User: The target is flagellar FliJ protein from Chromatiales.

Target sequence: MTRRSVRLQPAANVAETRERVAARVFGDALGTVRTQEAKLVELETYRDQYSSDFHSASSIGMGAAQLQHYRSFLGRLNEAIKEQLRIIDEVRRQSEGQRQVWLKKRSKMKAIERVLEKCHEDERAALDRHDQRIIDDRGGRSKRKKSTRG

Starting binder: MSEILAQIRANGAKLIEEFAGSGISDASVFVQAFKVGSKIILKKYKKDNDDDDDDDEEEAIKALIKLFRLILHLYDLMIKKKN

Folding the sequences together gives this model.
Amino acid sequence: MTRRSVRLQPAANVAETRERVAARVFGDALGTVRTQEAKLVELETYRDQYSSDFHSASSIGMGAAQLQHYRSFLGRLNEAIKEQLRIIDEVRRQSEGQRQVWLKKRSKMKAIERVLEKCHEDERAALDRHDQRIIDDRGGRSKRKKSTRG
Amino acid sequence: MSEILAQIRANGAKLIEEFAGSGISDASVFVQAFKVGSKIILKKYKKDNDDDDDDDEEEAIKALIKLFRLILHLYDLMIKKKN
Repeated sequence: MTRRSVRLQPAANVAETRERVAARVFGDALGTVRTQEAKLVELETYRDQYSSDFHSASSIGMGAAQLQHYRSFLGRLNEAIKEQLRIIDEVRRQSEGQRQVWLKKRSKMKAIERVLEKCHEDERAALDRHDQRIIDDRGGRSKRKKSTRG
Repeated sequence: MSEILAQIRANGAKLIEEFAGSGISDASVFVQAFKVGSKIILKKYKKDNDDDDDDDEEEAIKALIKLFRLILHLYDLMIKKKN
């Protein structure tokens, strides 16, 4: 009969691969979140700079057409910022979804690892009992009880 | 203002006009936004650096390129908003 640890090794290898792939996908999703958050900071910084230039120009005096053009663009910029916030919310939700996928794969990998560790412990203990029996048979009675397992 | 910075600003404005002309949006709005933003950058470069330092001019070039990318991103967001 084939050792249980040998029979389980292919499943352990697959679980490790699936966990590694899921970890990479989650890491890429996190990178996307950070990229979109940086784009929001850039838009907000530009809006603040544009507003500051408008304030300086308006203190000297501006025509009605210039004021209307400025207000029109600021409105568009604020709508773009709102859209960027929606994108960030969506990529954050997607990232959390990938985190949950990764955690599932990690949990399965860890469960198989624990079973494999137990298999190795049991197999080693059986080997040690076998070796001790051989030593006792060759060298006569040990200081421990004869033929005791364990 | 250095000739290189003036050329990057003019070429950026021209590229935005050509890009927006392929879409439905008001090209002049994006060109004006780039002109305002680039003016702010160039004033900061002049104010922060009284020396002709290649590193400071390089920083101004990087800032202008960053602004160009920001204006293209703004255009993309406004097109997606039309849905």

Advisor: All structures and outcomes here come from computation, not from experiment.

User: What do the binder substitutions D26E and F34M do?

Advisor: D26, in a loop, forms a salt bridge with target R76, while F34 on helix 2 only grazes target Y46. Predicted affinity falls. The mutant cannot be placed reliably on the target, so contacts do not explain the drop.

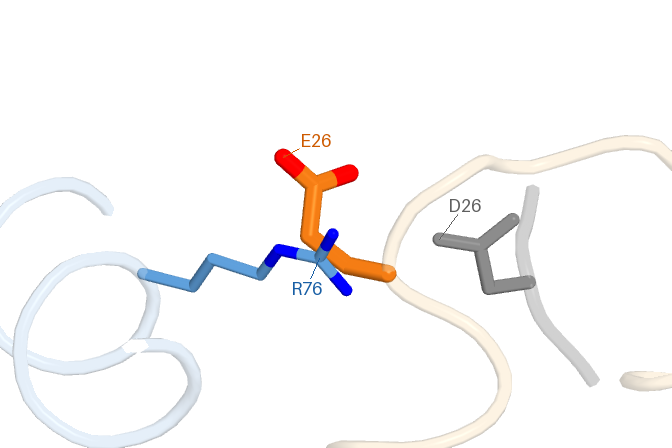
D26E is overlaid on the earlier pose near target R76, with the old side chain gray, the new one orange and target residues blue. Only one of the repeated predictions is pictured each time, with dashes for its possible hydrogen bonds; only those that persist from model to model count as bonds in the text.

User: What about I71F?

Advisor: Binder I71, on helix 3, rests against target Y46. Predicted affinity rises sharply, making this the best design so far. F71 touches both Y46 and F73 of the target, and its broad, nonpolar ring probably fills the space between these aromatics better than isoleucine.

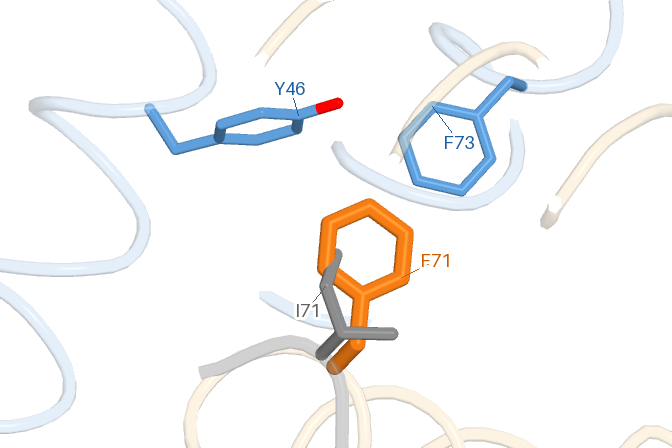
I71F is shown with target Y46 and F73.

User: Keeping F71, what if we add F30S, A33F and H73D?

Advisor: Binder F30 brushes target F73 and R76. A33 touches target F73 and hydrogen-bonds to Y46 through its backbone. Binder H73 lies against target K39 and hydrogen-bonds to Q84. The mutant scores far below the best design so far, with no dependable pose. Crowding at 33 or the loss of either ring could be responsible.

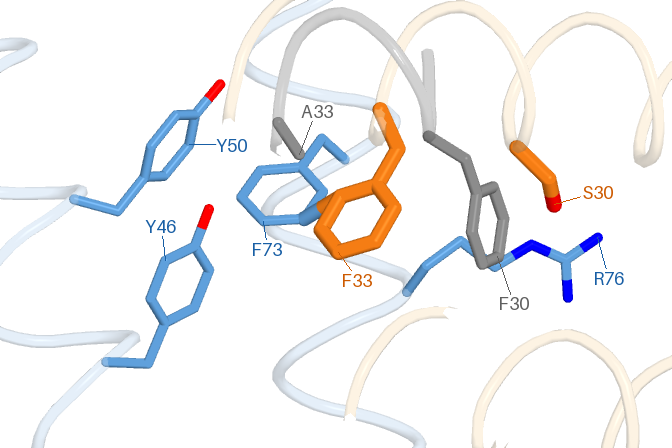
A33F and F30S appear with target Y46, Y50, F73 and R76.

User: How do G37S and L70V fare?

Advisor: Binder G37 has little contact with target Y46, and L70 touches target E42, L43 and Y46. Predicted affinity increases, and both substitutions carry forward. S37 sits against Y46 and hydrogen-bonds to it, while V70 keeps E42 and Y46 but loses L43. The serine hydroxyl may supply the gain, though neither change is tested alone.

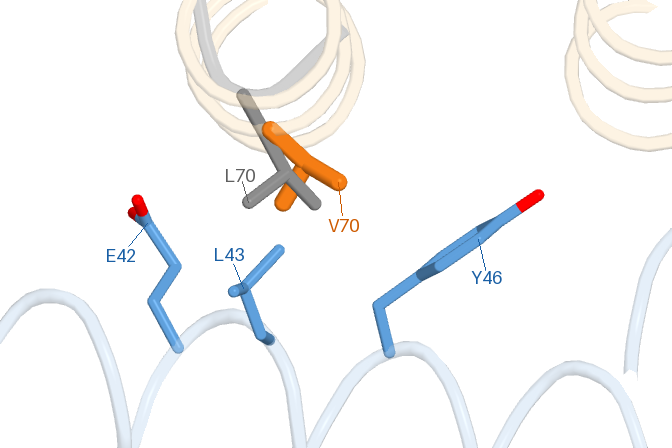
L70V is drawn with target E42, L43 and Y46.

User: And D26R, L74M and L77N on that design?

Advisor: Binder D26 pairs with target R76, and L74 nestles against target L43, F73 and L77. The binder's own L77 meets target A80 and E83. Predicted affinity drops steeply, and the binding arrangement is uncertain. Plausible costs are a positive charge facing R76 and disturbed leucine packing, but they cannot be separated.

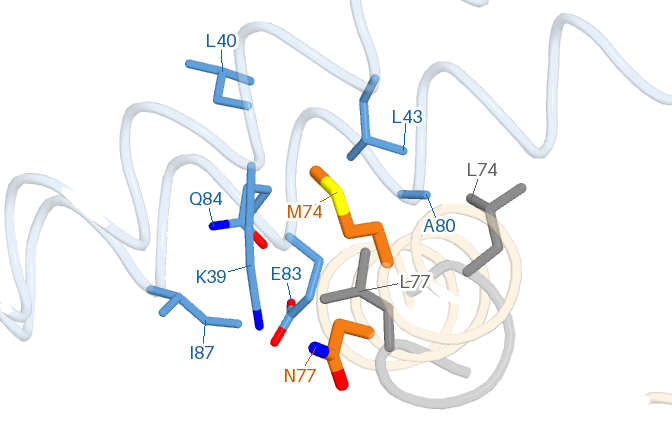
L74M and L77N are overlaid on the earlier pose with target K39, L40, L43, A80, E83, Q84 and I87.

User: What does F30Y do?

Advisor: Binder F30 now leans on target F73 and R76. The substitution is predicted to be harmless but no improvement, so F30 stays. Tyrosine keeps the same partners, suggesting that the ring does the work and the hydroxyl adds little.

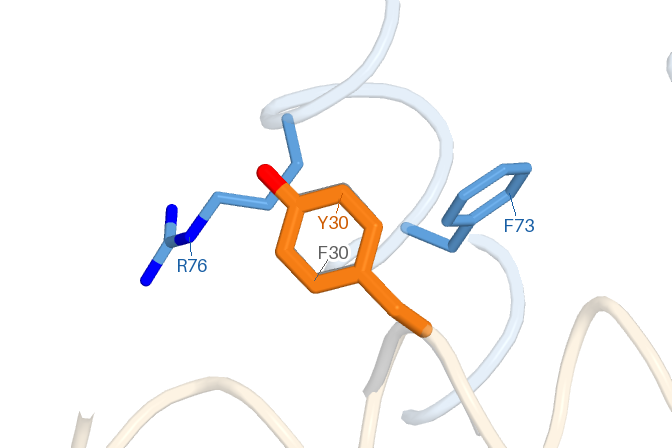
F30Y is shown beside target F73 and R76.

User: What happens with A33D and R69Y?

Advisor: Binder A33 sits against target F73, and binder R69 makes a salt bridge with target E42. The pair is predicted to be very harmful, and no trustworthy pose emerges. Aspartate would put a charge against a nonpolar ring, and tyrosine cannot form the salt bridge. Either might contribute.

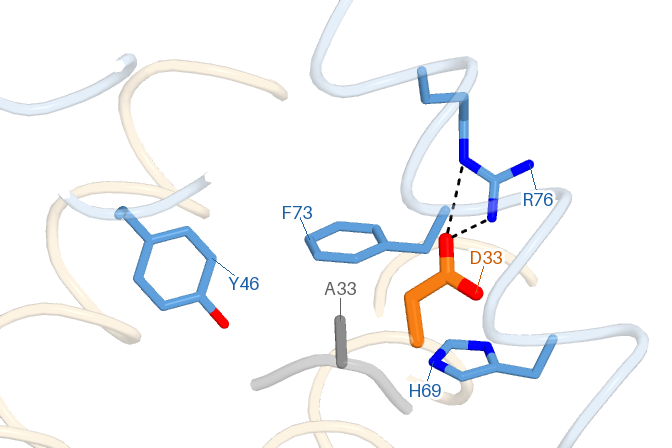
A33D appears with target Y46, H69, F73 and R76.

User: And D26L alone?

Advisor: Binder D26 lies against target R76 and pairs with its charge. Predicted affinity decreases greatly. Leucine still touches R76, but the salt bridge is gone, and binder R69 loses some contact with target E42. This suggests that touching the arginine is not enough without an opposite charge.

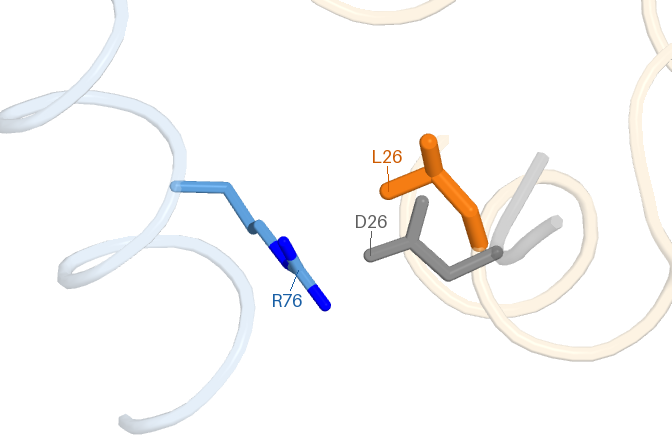
D26L is drawn next to target R76.

User: How about V29I, F71H and L77A?

Advisor: Binder V29 touches target S72 and F73, and its backbone hydrogen-bonds to target H69. F71 spans target Y46 and F73, and binder L77 meets target A80 and E83. This mutant scores well below the best design so far and cannot be positioned with confidence. A more polar ring at 71 and less bulk at 77 could weaken packing, but no single cause is established.

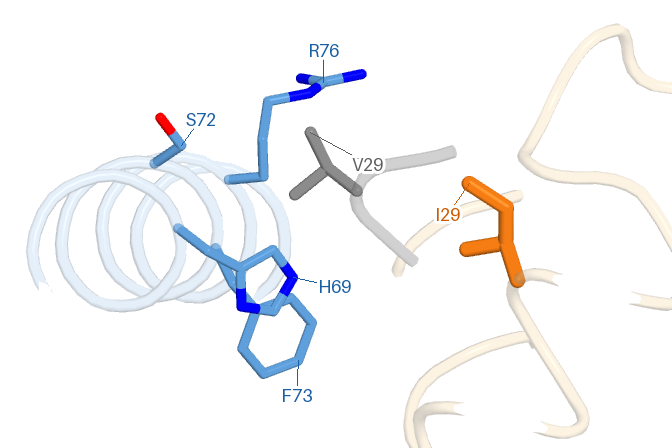
V29I is overlaid on the earlier pose with target H69, S72, F73 and R76.

User: What about Q32N?

Advisor: Binder Q32 rests on target H69. Predicted affinity is about unchanged, so Q32 stays. The shorter amide still reaches H69, and although binder V29 loses its backbone hydrogen bond there, that seems to cost little.

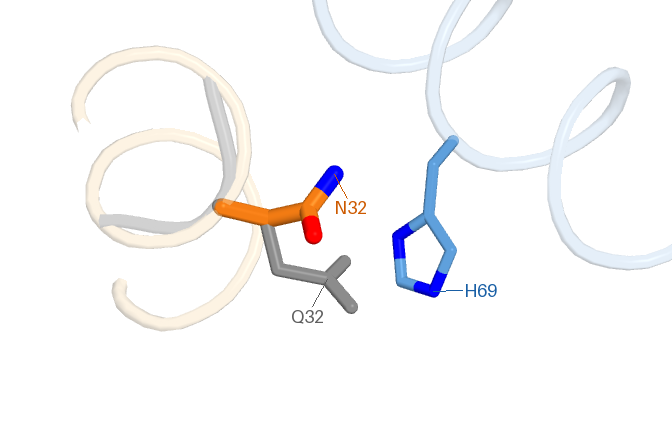
Q32N is shown with target H69.

User: What do D26E, L67V and F71M do together?

Advisor: Binder D26 pairs with target R76, L67 touches target Y46, and F71 touches target Y46 and F73. Predicted affinity falls. All the new residues keep those partners, salt bridge included, but binder V29 loses target H69 and S72, and F30 loses R76. The altered shapes may seat the helices less snugly.

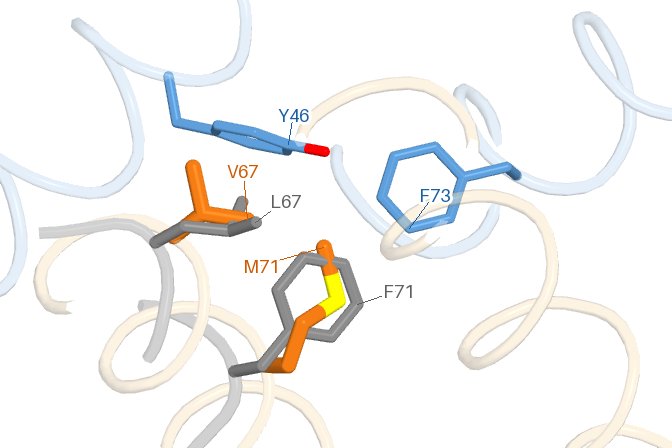
F71M and L67V appear with target Y46 and F73.

User: And Q32E, A33L and M78T?

Advisor: Binder Q32 contacts target H69, A33 contacts target F73, and M78 contacts target A80. The combination is predicted to be strongly harmful, leaving the pose unresolved. Leucine may be too large for the alanine's space, though the other substitutions could also matter.

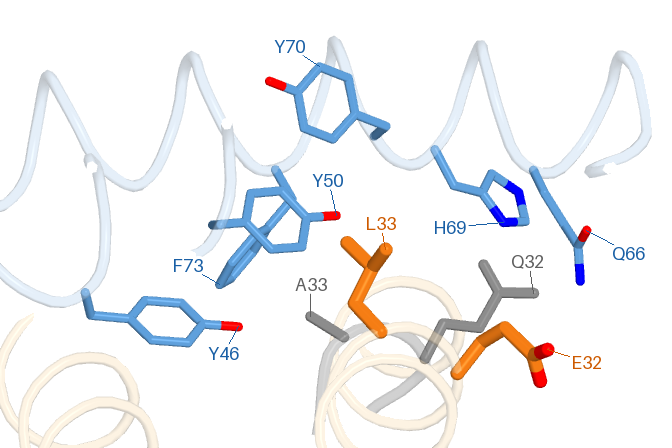
A33L and Q32E are drawn with target Y46, Y50, Q66, H69, Y70 and F73.

User: What if A33L comes with Q32L and F71Y?

Advisor: Binder Q32 meets target H69, while A33 and F71 both meet target F73, with F71 also on Y46. Predicted affinity falls sharply. The binder shifts: neither leucine holds a steady contact, Y71 keeps only Y46, and D26 loses its salt bridge. Binder R9 now reaches target Y46, Q49 and D53, without making up the loss. Extra bulk near target F73 may push helix 2 away.

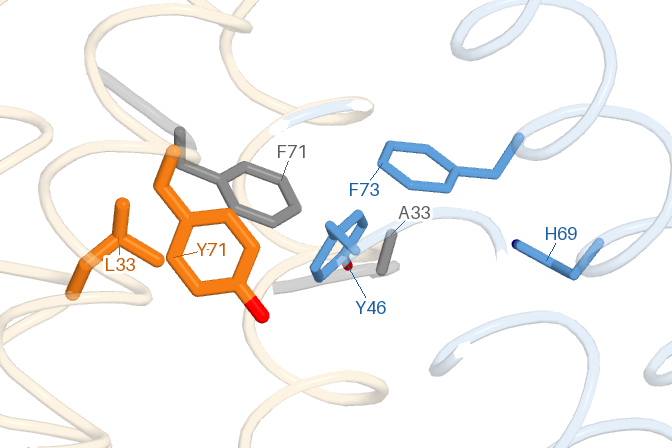
F71Y and A33L are shown with target Y46, H69 and F73.

User: How do I40V and R69H fare?

Advisor: Binder I40 touches target D53, and binder R69 is salt-bridged to target E42. The mutant scores level with the best design so far and is not kept. V40 still meets D53, while the histidine only skims E42, so that salt bridge appears dispensable.

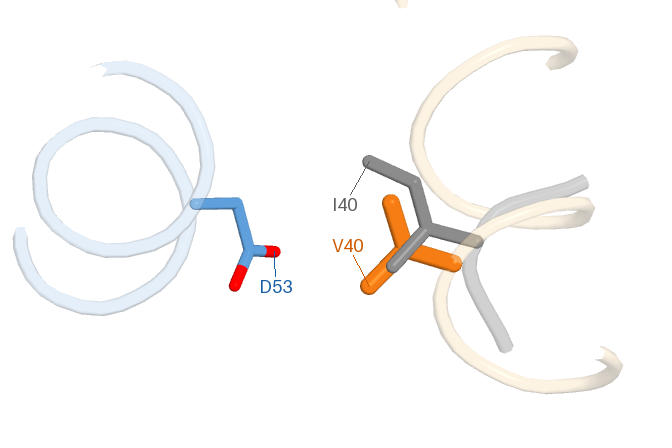
I40V appears beside target D53.

User: What about I40L, L67V and F71I?

Advisor: Binder I40 contacts target D53, L67 contacts target Y46, and F71 lies against target Y46 and F73. Predicted affinity decreases. Those partners remain, but binder V29 loses target H69 and S72. Giving up the ring at 71 is a likely cost, since that reverses the earlier helpful substitution.

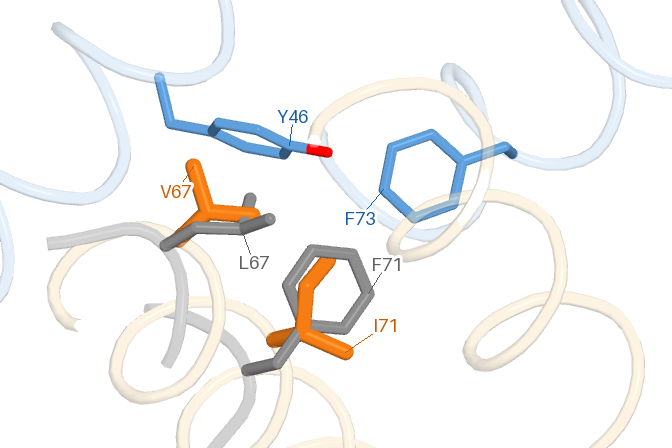
F71I and L67V are drawn with target Y46 and F73.

User: And I40M, Y75L and K80R?

Advisor: Binder I40 touches target D53, while Y75 and K80 have no lasting target contact. The set is predicted to be helpful and becomes the best design so far. M40 keeps D53, and L75 makes no steady contact either. R80 lies along target E83 and I87 and forms salt bridges with E83 and E90. Arginine's long reach and broad charged tip plausibly suit this acidic patch, though its contribution is not isolated.

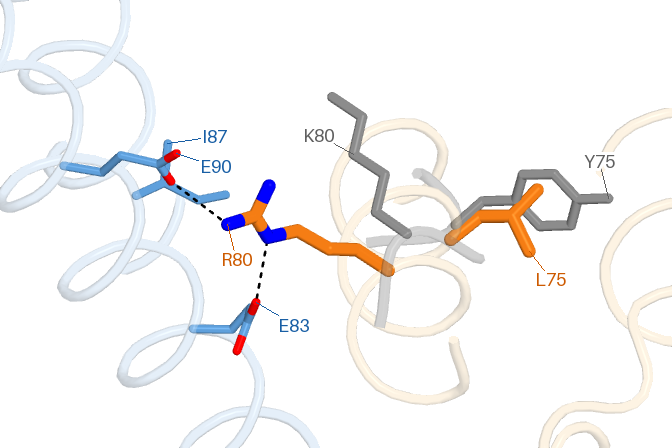
K80R and Y75L are shown with target E83, I87 and E90.

User: From there, what do V36L and A63S do?

Advisor: Binder V36 only brushes target Y50, and A63 has no stable target contact. Predicted affinity holds about steady, and neither is kept. L36 makes fuller contact with Y50, while S63 gains none. The contacts do not explain why the extra packing brings no gain.

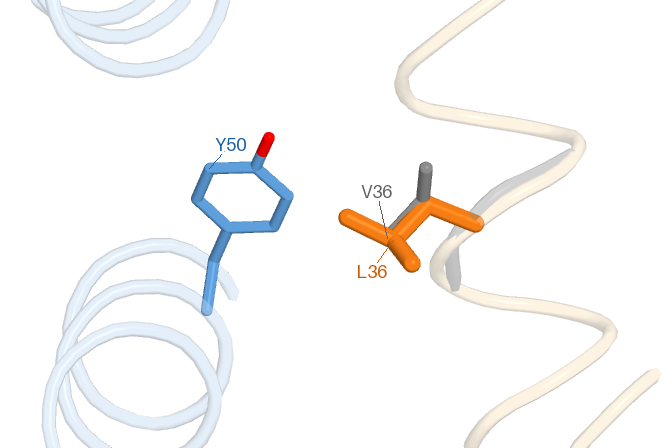
V36L appears next to target Y50.

User: What does Q32N do in this background?

Advisor: Binder Q32 still rests on target H69. The substitution is predicted to be neutral, so glutamine remains. N32 keeps the contact and adds a hydrogen bond to H69, which may merely replace bonding to water.

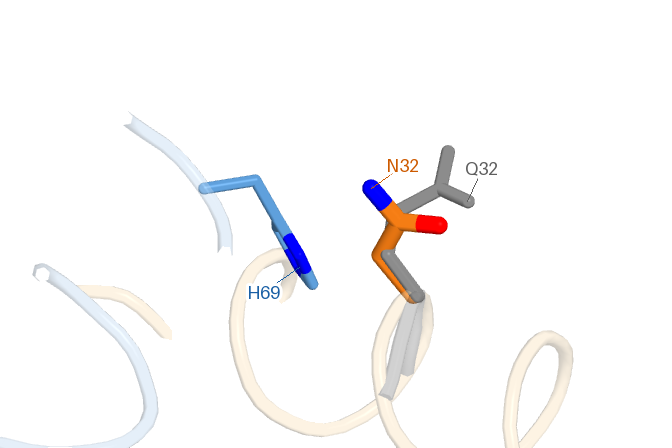
Q32N is drawn beside target H69.

User: Which design is best overall, and what does this target want from a binder?

Advisor: The best carries G37S, I40M, L70V, I71F, Y75L and K80R, and its predicted affinity is far above the starting design's.

Final binder: MSEILAQIRANGAKLIEEFAGSGISDASVFVQAFKVSSKMILKKYKKDNDDDDDDDEEEAIKALIKLFRVFLHLLDLMIRKKN

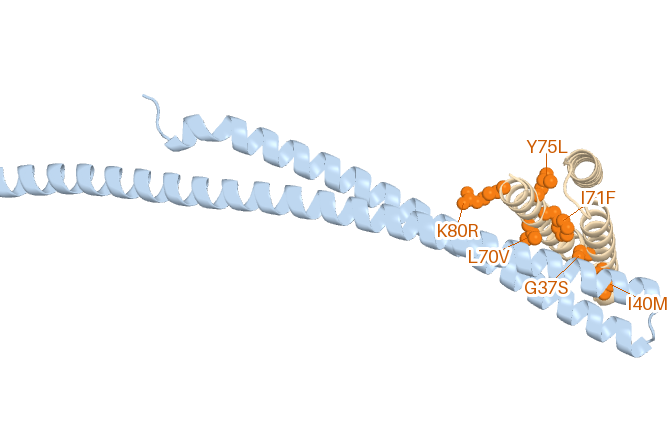
The final complex shows the target in pale blue and the binder in pale orange, with side chains that differ from the start as orange spheres.

The predictions favor close, mostly nonpolar packing around target Y46 and F73. Phenylalanine at binder 71 has the clearest support, surrounded by V29, an aromatic ring at 30, L67, V70 and L74. Small residues suit the neighboring face of helix 2: alanine at 33, and serine at 37 to hydrogen-bond with Y46. Farther along, binder H73 hydrogen-bonds to target Q84, and binder L77 covers target A80 and E83.

Around this core, the predictions favor aspartate at binder 26, near target R76, although the final model shows binder S25's backbone bonding to R76 rather than that salt bridge. Arginine at 80, facing target E83 and E90, also belongs to the favored design. Binder positions 32, 36, 40 and 69 appear more tolerant.

The clearest thing to avoid is trading the acid at 26 for a nonpolar residue. The predictions also discourage bulk or charge at 33, replacing F71, and shrinking binder L77, though that evidence comes mostly from mutants with several substitutions.